Q: The target is cytochrome c oxidase assembly factor 6 from Agaricomycetes.

Target sequence: MGWFSSAPKKEEGAPNRQDRQKCWEARDAYFACLDDAGVVKAGEEGKACSKEKRLYEDNCARSWIDYFNQRRIIAEAQKDRLSRVSEKK

Starting minibinder sequence: PKQLEDMADALPGVPEGEKDDYVAKTLTVIGTHIQDAANNDDFGMLRFIIRILQRLIKAAADDADDVAFFQGEISFVQRLLQ

This is the structural model for those sequences.
Amino acid sequence: MGWFSSAPKKEEGAPNRQDRQKCWEARDAYFACLDDAGVVKAGEEGKACSKEKRLYEDNCARSWIDYFNQRRIIAEAQKDRLSRVSEKK
Amino acid sequence: PKQLEDMADALPGVPEGEKDDYVAKTLTVIGTHIQDAANNDDFGMLRFIIRILQRLIKAAADDADDVAFFQGEISFVQRLLQ
């Protein structure tokens, strides 16, 4: 039915859905690389993870990048609190 | 707090081409409030933020993956209440 349905496996529910999945995958790859490098804040890795960072910035809108980077920082702050709570027993 | 309600209330009227960007900007504002509330043990604000996130699910989530994303954000805030 229709020539544009050449990829029926991709069930489009909303205009931006496919971009979200690509963005999320690129985000995860970039943050995993940052974890490996021991870097918390995106942008402090120097030239490390350049490939992953490029894909992240290419596949995610700037507004989502800002949110995910912020979320990572908040989550790391919580990690420190949880370590302190465990010590306190 | 009224700012987050206003942003969530406006979301159904946002054009579909702009909706994704609007949601991300709303989440960024929410993130600043999460940071403040967690640092000050403002549990009332954290519970309010969960309510806002639930409204975003109803207004913005188109399928199970979107719902799972927002529910993951809710779970994160719920852990701050622990």

A: The structures and binding outcomes here are all predictions, with no measurements behind them.

Q: What happens when binder Gly31 changes to Tyr?

A: Gly31, in helix 2, only grazes target Gln70 and Ile74. The mutant is predicted to bind worse, so Gly stays. Tyr lies against target Tyr67, Arg71 and Ile74 and hydrogen-bonds to Arg71, but binder Thr28 loses its backbone hydrogen bond with target Gln70, and binder Phe76 leaves Arg71. Making room for the ring may disturb these contacts.

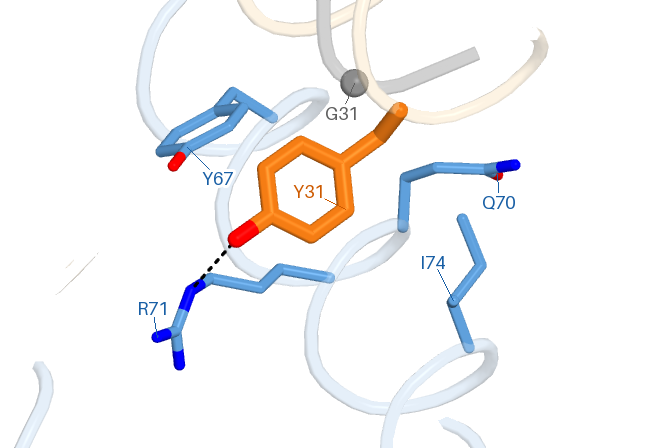
Binder Gly31 (gray) to Tyr (orange), with target Tyr67, Gln70, Arg71 and Ile74 in blue. Dashes in these pictures mark polar contacts in a single prediction; the text goes by what most predictions agree on, which may be fewer bonds.

Q: And binder Phe69 to Ile?

A: Phe69, in helix 4, sits among target Trp24, Trp64 and Phe68. Predicted binding is about the same, and the change is not kept. Ile reaches both tryptophans but misses Phe68. New contacts from binder Asp63 and Asp65 to target Arg20 may compensate.

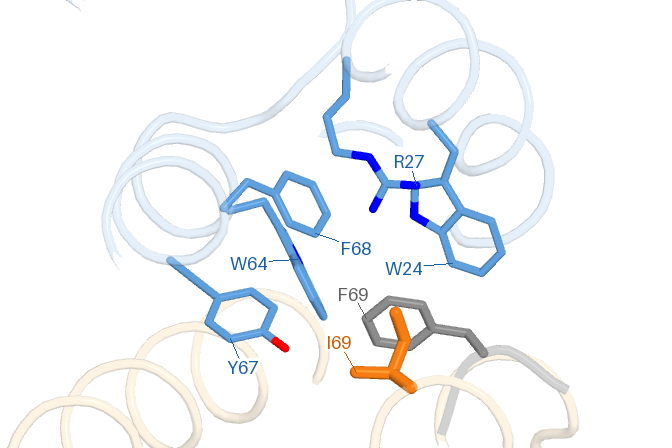
Binder Phe69 to Ile, with target Trp24, Trp64 and Phe68.

Q: What about binder Ala60 to Val?

A: Ala60, in helix 3, has no lasting contact with the target. The mutant is predicted to bind about as well, and Ala stays. Val makes no steady contact either, which probably explains why.

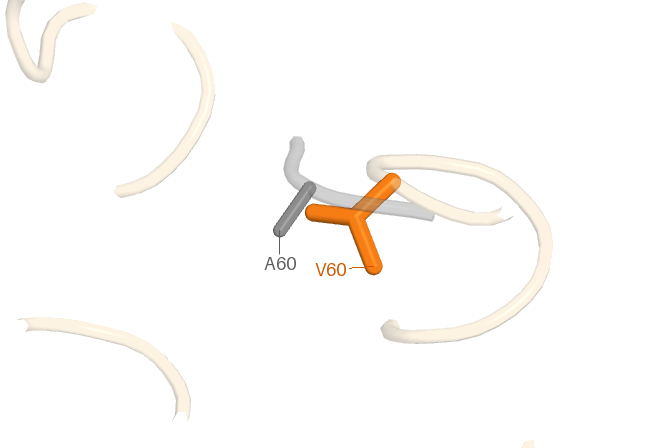
Binder Ala60 to Val, with no target residue close enough to show.

Q: How does binder Asp66 to Phe fare?

A: Asp66, in helix 4, forms a salt bridge with target Arg20. Predicted binding holds level, so the working design is unchanged. Phe rests against target Arg20, Trp24 and Trp64, while binder Asp63 and Asp65 take over pairing with Arg20. Binder Asp20, however, loses packing and a hydrogen bond with target Trp64, so gains and losses may cancel.

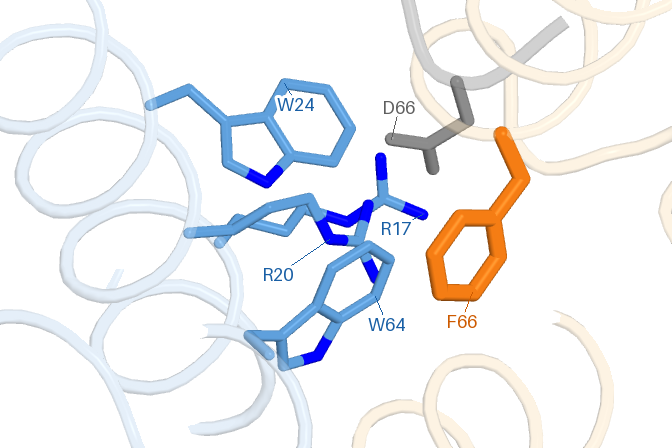
Binder Asp66 to Phe, with target Arg20, Trp24 and Trp64.

Q: What does binder Asp65 to Asn do?

A: Asp65, in helix 4, hydrogen-bonds to target Gln21 and touches Trp24. This mutant is predicted to bind much as before and is set aside. Asn keeps only the Trp24 contact, suggesting that the charge and hydrogen bond add little in this design.

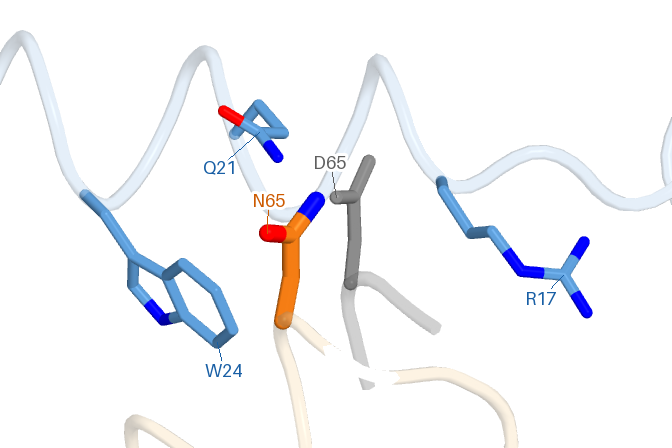
Binder Asp65 to Asn, with target Arg17, Gln21 and Trp24.

Q: And binder Asp66 to Tyr?

A: This again replaces the acid paired with target Arg20. There is no real difference in predicted binding, so Asp stays. Tyr contacts target Arg20 and Trp64, and binder Asp63 picks up the salt bridge, but binder Asp20 again loses contacts with Trp64. Both aromatic replacements seem to trade one set of interactions for another.

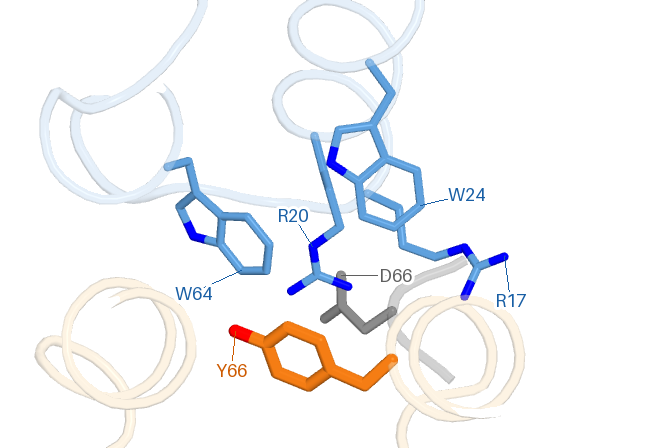
Binder Asp66 to Tyr, with target Arg20, Trp24 and Trp64.

Q: What about binder Pro1 to Asn?

A: Pro1, in the loop that begins the chain, makes no steady target contact. The mutant is predicted to bind far more tightly and becomes the working design. Asn1 makes no steady contact either. Elsewhere, binder Thr32 gains a hydrogen bond to target Gln70, and binder Asp63 and Asp65 form salt bridges with target Arg20, Asp63 giving up its bridge to target Arg17. The contacts do not explain how position 1 has so large an effect.

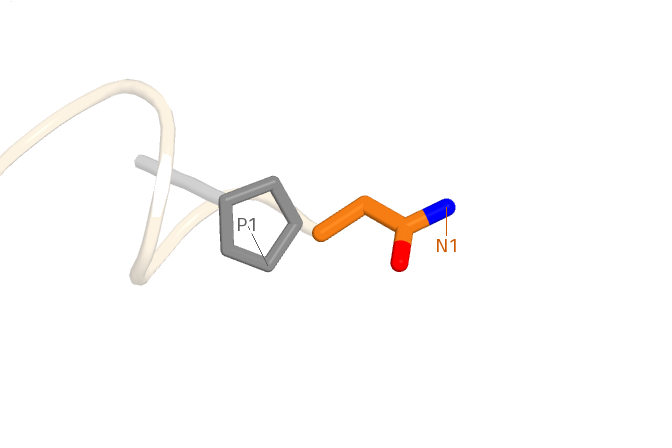
Binder Pro1 to Asn, with no target residue close enough to show.

Q: With Asn1 in place, what does binder Leu27 to Asp do?

A: Leu27, in helix 2, nestles against target Trp64 and Tyr67. With Asp, the binder is predicted to bind far more weakly, so Leu stays. The mutant cannot be placed reliably on the target, leaving its contacts unknown. Burying a charge against aromatic rings is probably costly.

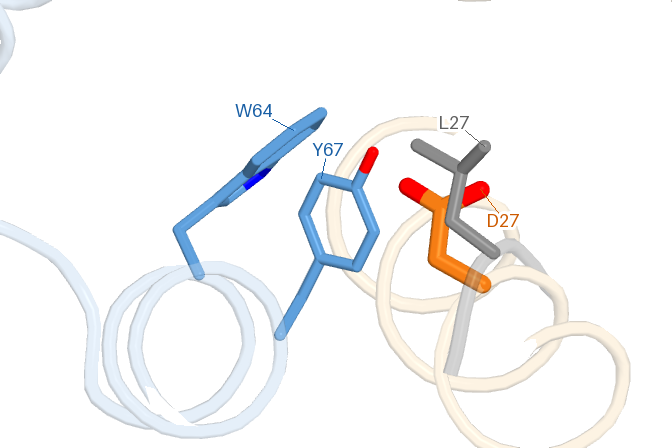
Binder Leu27 to Asp, overlaid on the working design's pose, with target Trp64 and Tyr67.

Q: And binder Leu27 to Val?

A: The same Leu spans target Trp64 and Tyr67. This mutant is predicted to bind much worse and is dropped. Val reaches only Tyr67, and both binder salt bridges to target Arg20 disappear. Although hydrophobic, Val seems too short for the site.

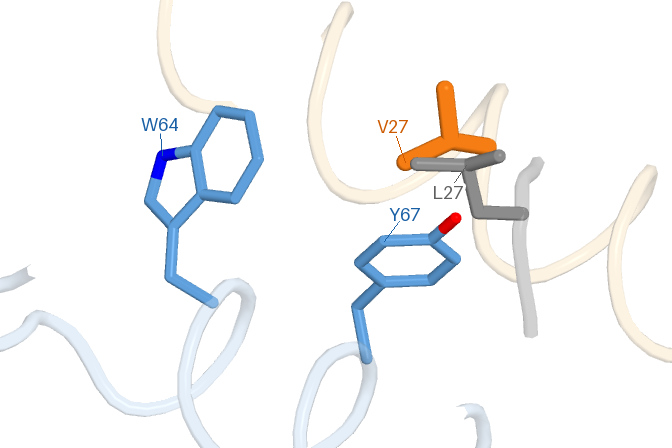
Binder Leu27 to Val, with target Trp64 and Tyr67.

Q: What comes of binder Ala38 to Ile?

A: Ala38, in helix 2, makes a backbone hydrogen bond with target Arg81. The prediction is for far weaker binding, so Ala remains. Ile loses that bond and merely brushes target Ile74, while binder Thr28 and Asn39 lose hydrogen bonds to target Gln70 and Gln78, respectively. The branched side chain may keep the helix from seating closely.

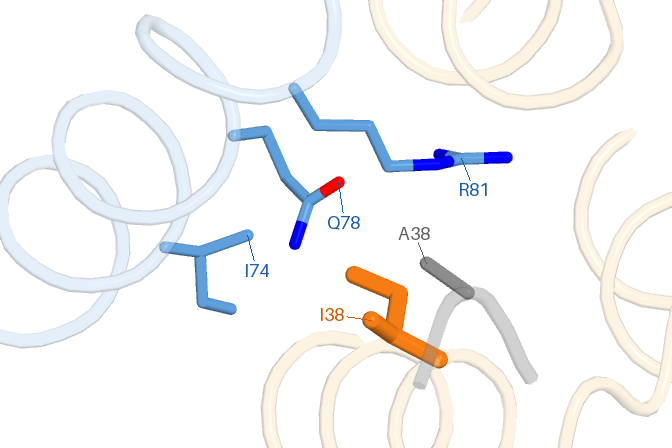
Binder Ala38 to Ile, with target Ile74, Gln78 and Arg81.

Q: How about binder Gly31 to Trp?

A: Gly31 has only glancing contact with target Gln70 and Ile74. The mutant is predicted to bind far worse and is not kept. Trp contacts target Tyr67, Arg71 and Ile74 and hydrogen-bonds to Tyr67, but the binder shifts, and its Thr28 and Thr32 lose their hydrogen bonds to target Gln70. As with Tyr, a large ring apparently displaces more than it contributes.

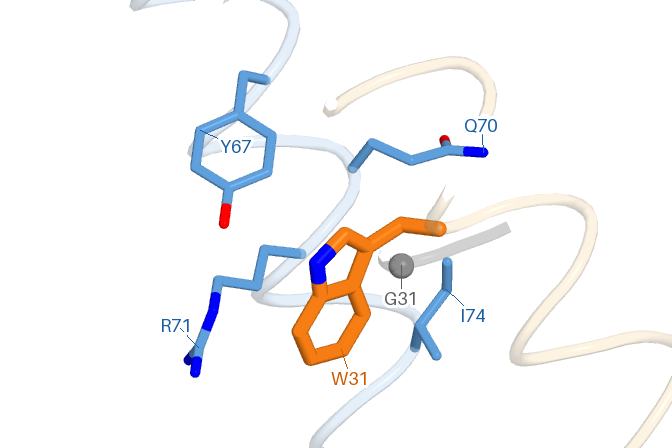
Binder Gly31 to Trp, with target Tyr67, Gln70, Arg71 and Ile74.

Q: What does binder Phe69 to Ile do now that Asn1 is present?

A: Phe69 still meets target Trp24, Trp64 and Phe68. This time the mutant is predicted to bind more weakly, and Phe stays. Ile again misses Phe68, but nothing is gained elsewhere. The working design already engages target Arg20 through binder Asp63 and Asp65, so that compensation may no longer be available.

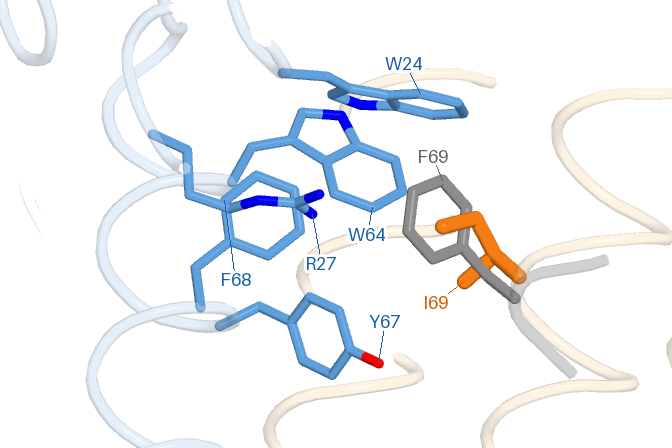
Binder Phe69 to Ile, with target Trp24, Trp64, Tyr67 and Phe68.

Q: And binder Asn39 to Asp?

A: Asn39, in helix 2, hydrogen-bonds to target Gln78. Weaker binding is predicted, so Asn is retained. Asp hardly reaches Gln78, the binder shifts, and its Thr32 loses the bond to target Gln70. The site may need the amide's hydrogen-bond donor, which Asp lacks.

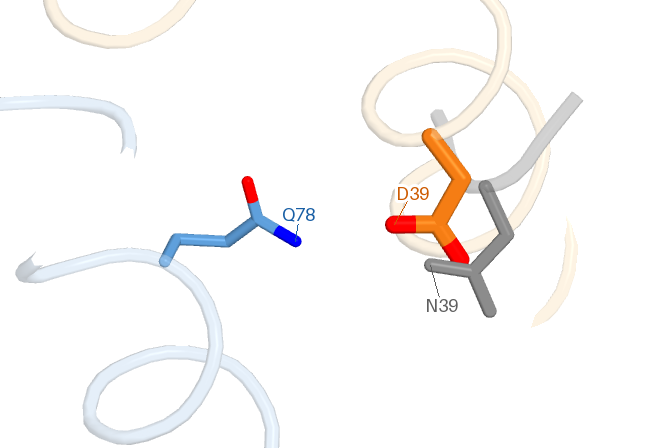
Binder Asn39 to Asp, with target Gln78.

Q: What happens with binder Phe69 to Leu?

A: The Phe ring touches target Trp24, Trp64 and Phe68. The Leu mutant is predicted to bind much more weakly and is discarded. Of those partners it keeps only Trp64, and binder Asn39 loses its bond to target Gln78. A broad, flat ring seems to span this aromatic cluster better than either aliphatic side chain.

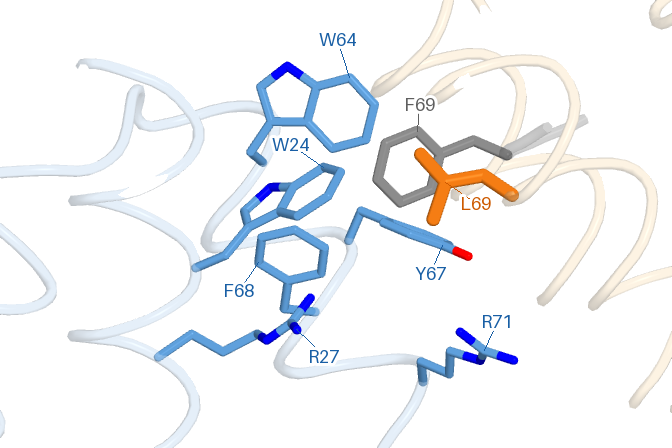
Binder Phe69 to Leu, with target Trp24, Trp64 and Phe68.

Q: What about binder Asp63 to Asn?

A: Asp63, in the loop before helix 4, forms a salt bridge with target Arg20. The mutant is predicted to bind worse, so Asp stays. Asn only skims target Arg17 and Arg20, and binder Arg79 parts from target Leu82. Since Asn is similar in size, the missing charge is the likely cause.

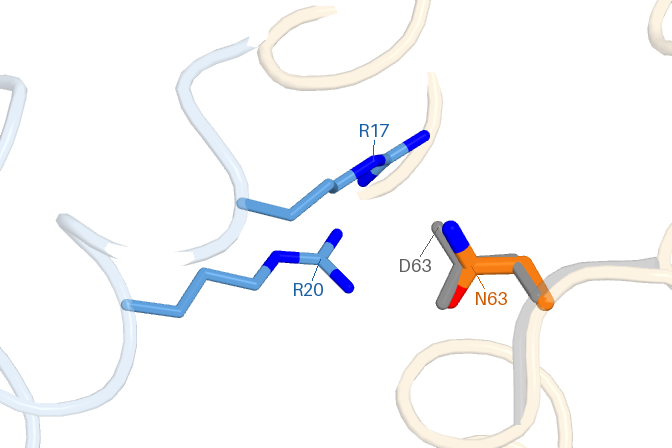
Binder Asp63 to Asn, with the earlier binder overlaid on the mutant's pose, beside target Arg17 and Arg20.

Q: How does binder Gln35 to Asn fare?

A: Gln35, in helix 2, leans on target Ile74. This mutant is predicted to bind better and becomes the working design. Asn keeps the Ile74 contact and adds a hydrogen bond to target Gln78. The shorter side chain probably holds its amide in a better position for that bond.

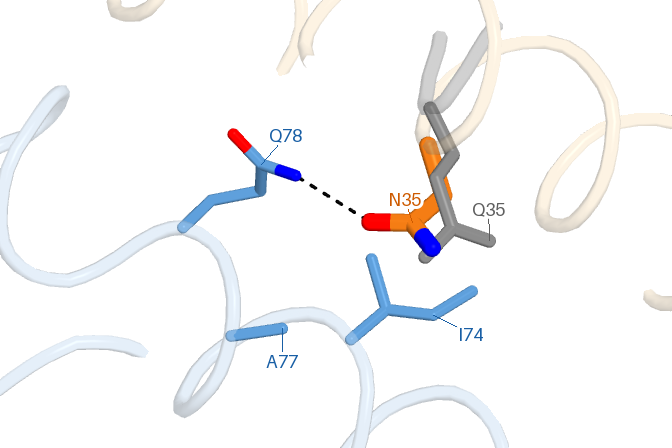
Binder Gln35 to Asn, with target Ile74, Ala77 and Gln78.

Q: With Asn1 and Asn35 in place, what does binder Ala24 to Leu do?

A: Ala24, in helix 2, fits against target Ser63 and Trp64. Far weaker binding is predicted, and Ala stays. Leu touches the same residues, but binder Asp20 loses its backbone hydrogen bond with Trp64, and binder Val23 and Lys25 lose their packing on the target. The extra bulk probably props this part of the helix away.

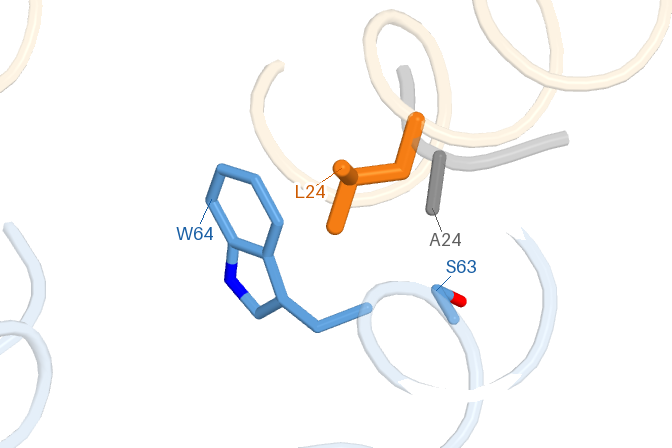
Binder Ala24 to Leu, with target Ser63 and Trp64.

Q: And binder Leu27 to Met?

A: Leu27 still contacts target Trp64 and Tyr67. The mutant is predicted to bind far worse, so Leu is kept. Met holds only Tyr67, and binder Thr32, Asn35 and Asp63 lose polar links to target Gln70, Gln78 and Arg20, respectively. Both Met and Val miss Trp64, suggesting that Leu's shape matters beyond its hydrophobicity.

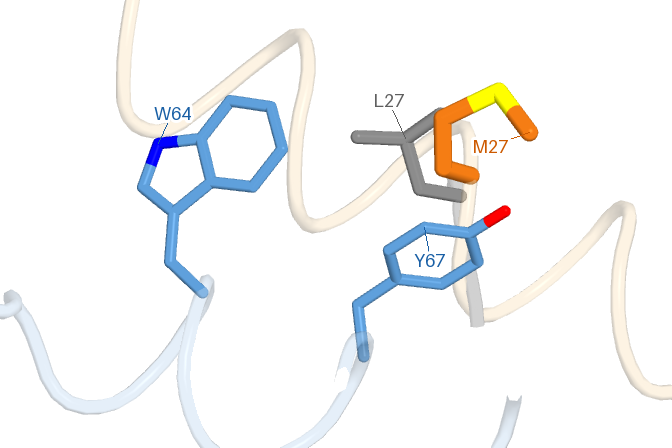
Binder Leu27 to Met, with target Trp64 and Tyr67.

Q: Which design comes out best overall?

A: The one carrying Pro1 to Asn and Gln35 to Asn. It is predicted to bind far more tightly than the starting binder, and its interface is modelled with confidence.

Final sequence: NKQLEDMADALPGVPEGEKDDYVAKTLTVIGTHINDAANNDDFGMLRFIIRILQRLIKAAADDADDVAFFQGEISFVQRLLQ

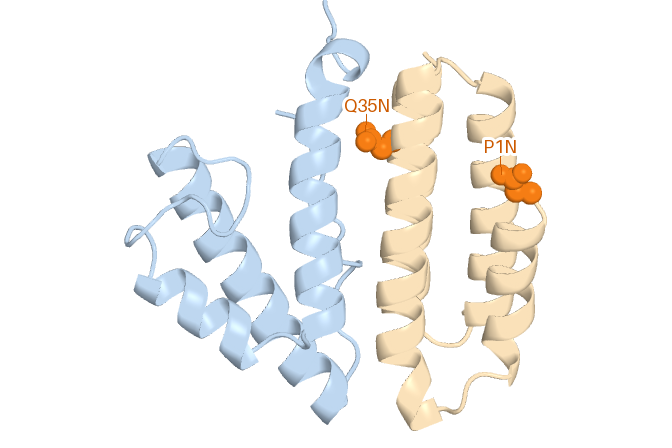
The whole final complex, with the target pale blue, the binder pale orange and the changed side chains, Asn1 and Asn35, as orange spheres.

Q: What does this target want from a binder?

A: The predictions favor a close fit to the target's aromatic patch: binder Leu27 against target Trp64 and Tyr67, and binder Phe69 across target Trp24, Trp64 and Phe68. They also favor small residues along binder helix 2, at Ala24, Gly31 and Ala38. Around that core, they favor binder Asn35 and Asn39 hydrogen-bonding to target Gln78, and a negative charge at binder position 63 facing target Arg20. Binder Asn1 is strongly favored for unclear reasons, while positions 60, 65 and 66 tolerate the changes tried in the starting design.

The predictions argue against bulk at the small positions, charge or a different hydrophobic shape at binder position 27, aliphatic replacements at 69, an acid at 39 and loss of the acid at 63. A larger side chain can add contacts of its own and still weaken predicted binding, apparently by costing its neighbors theirs.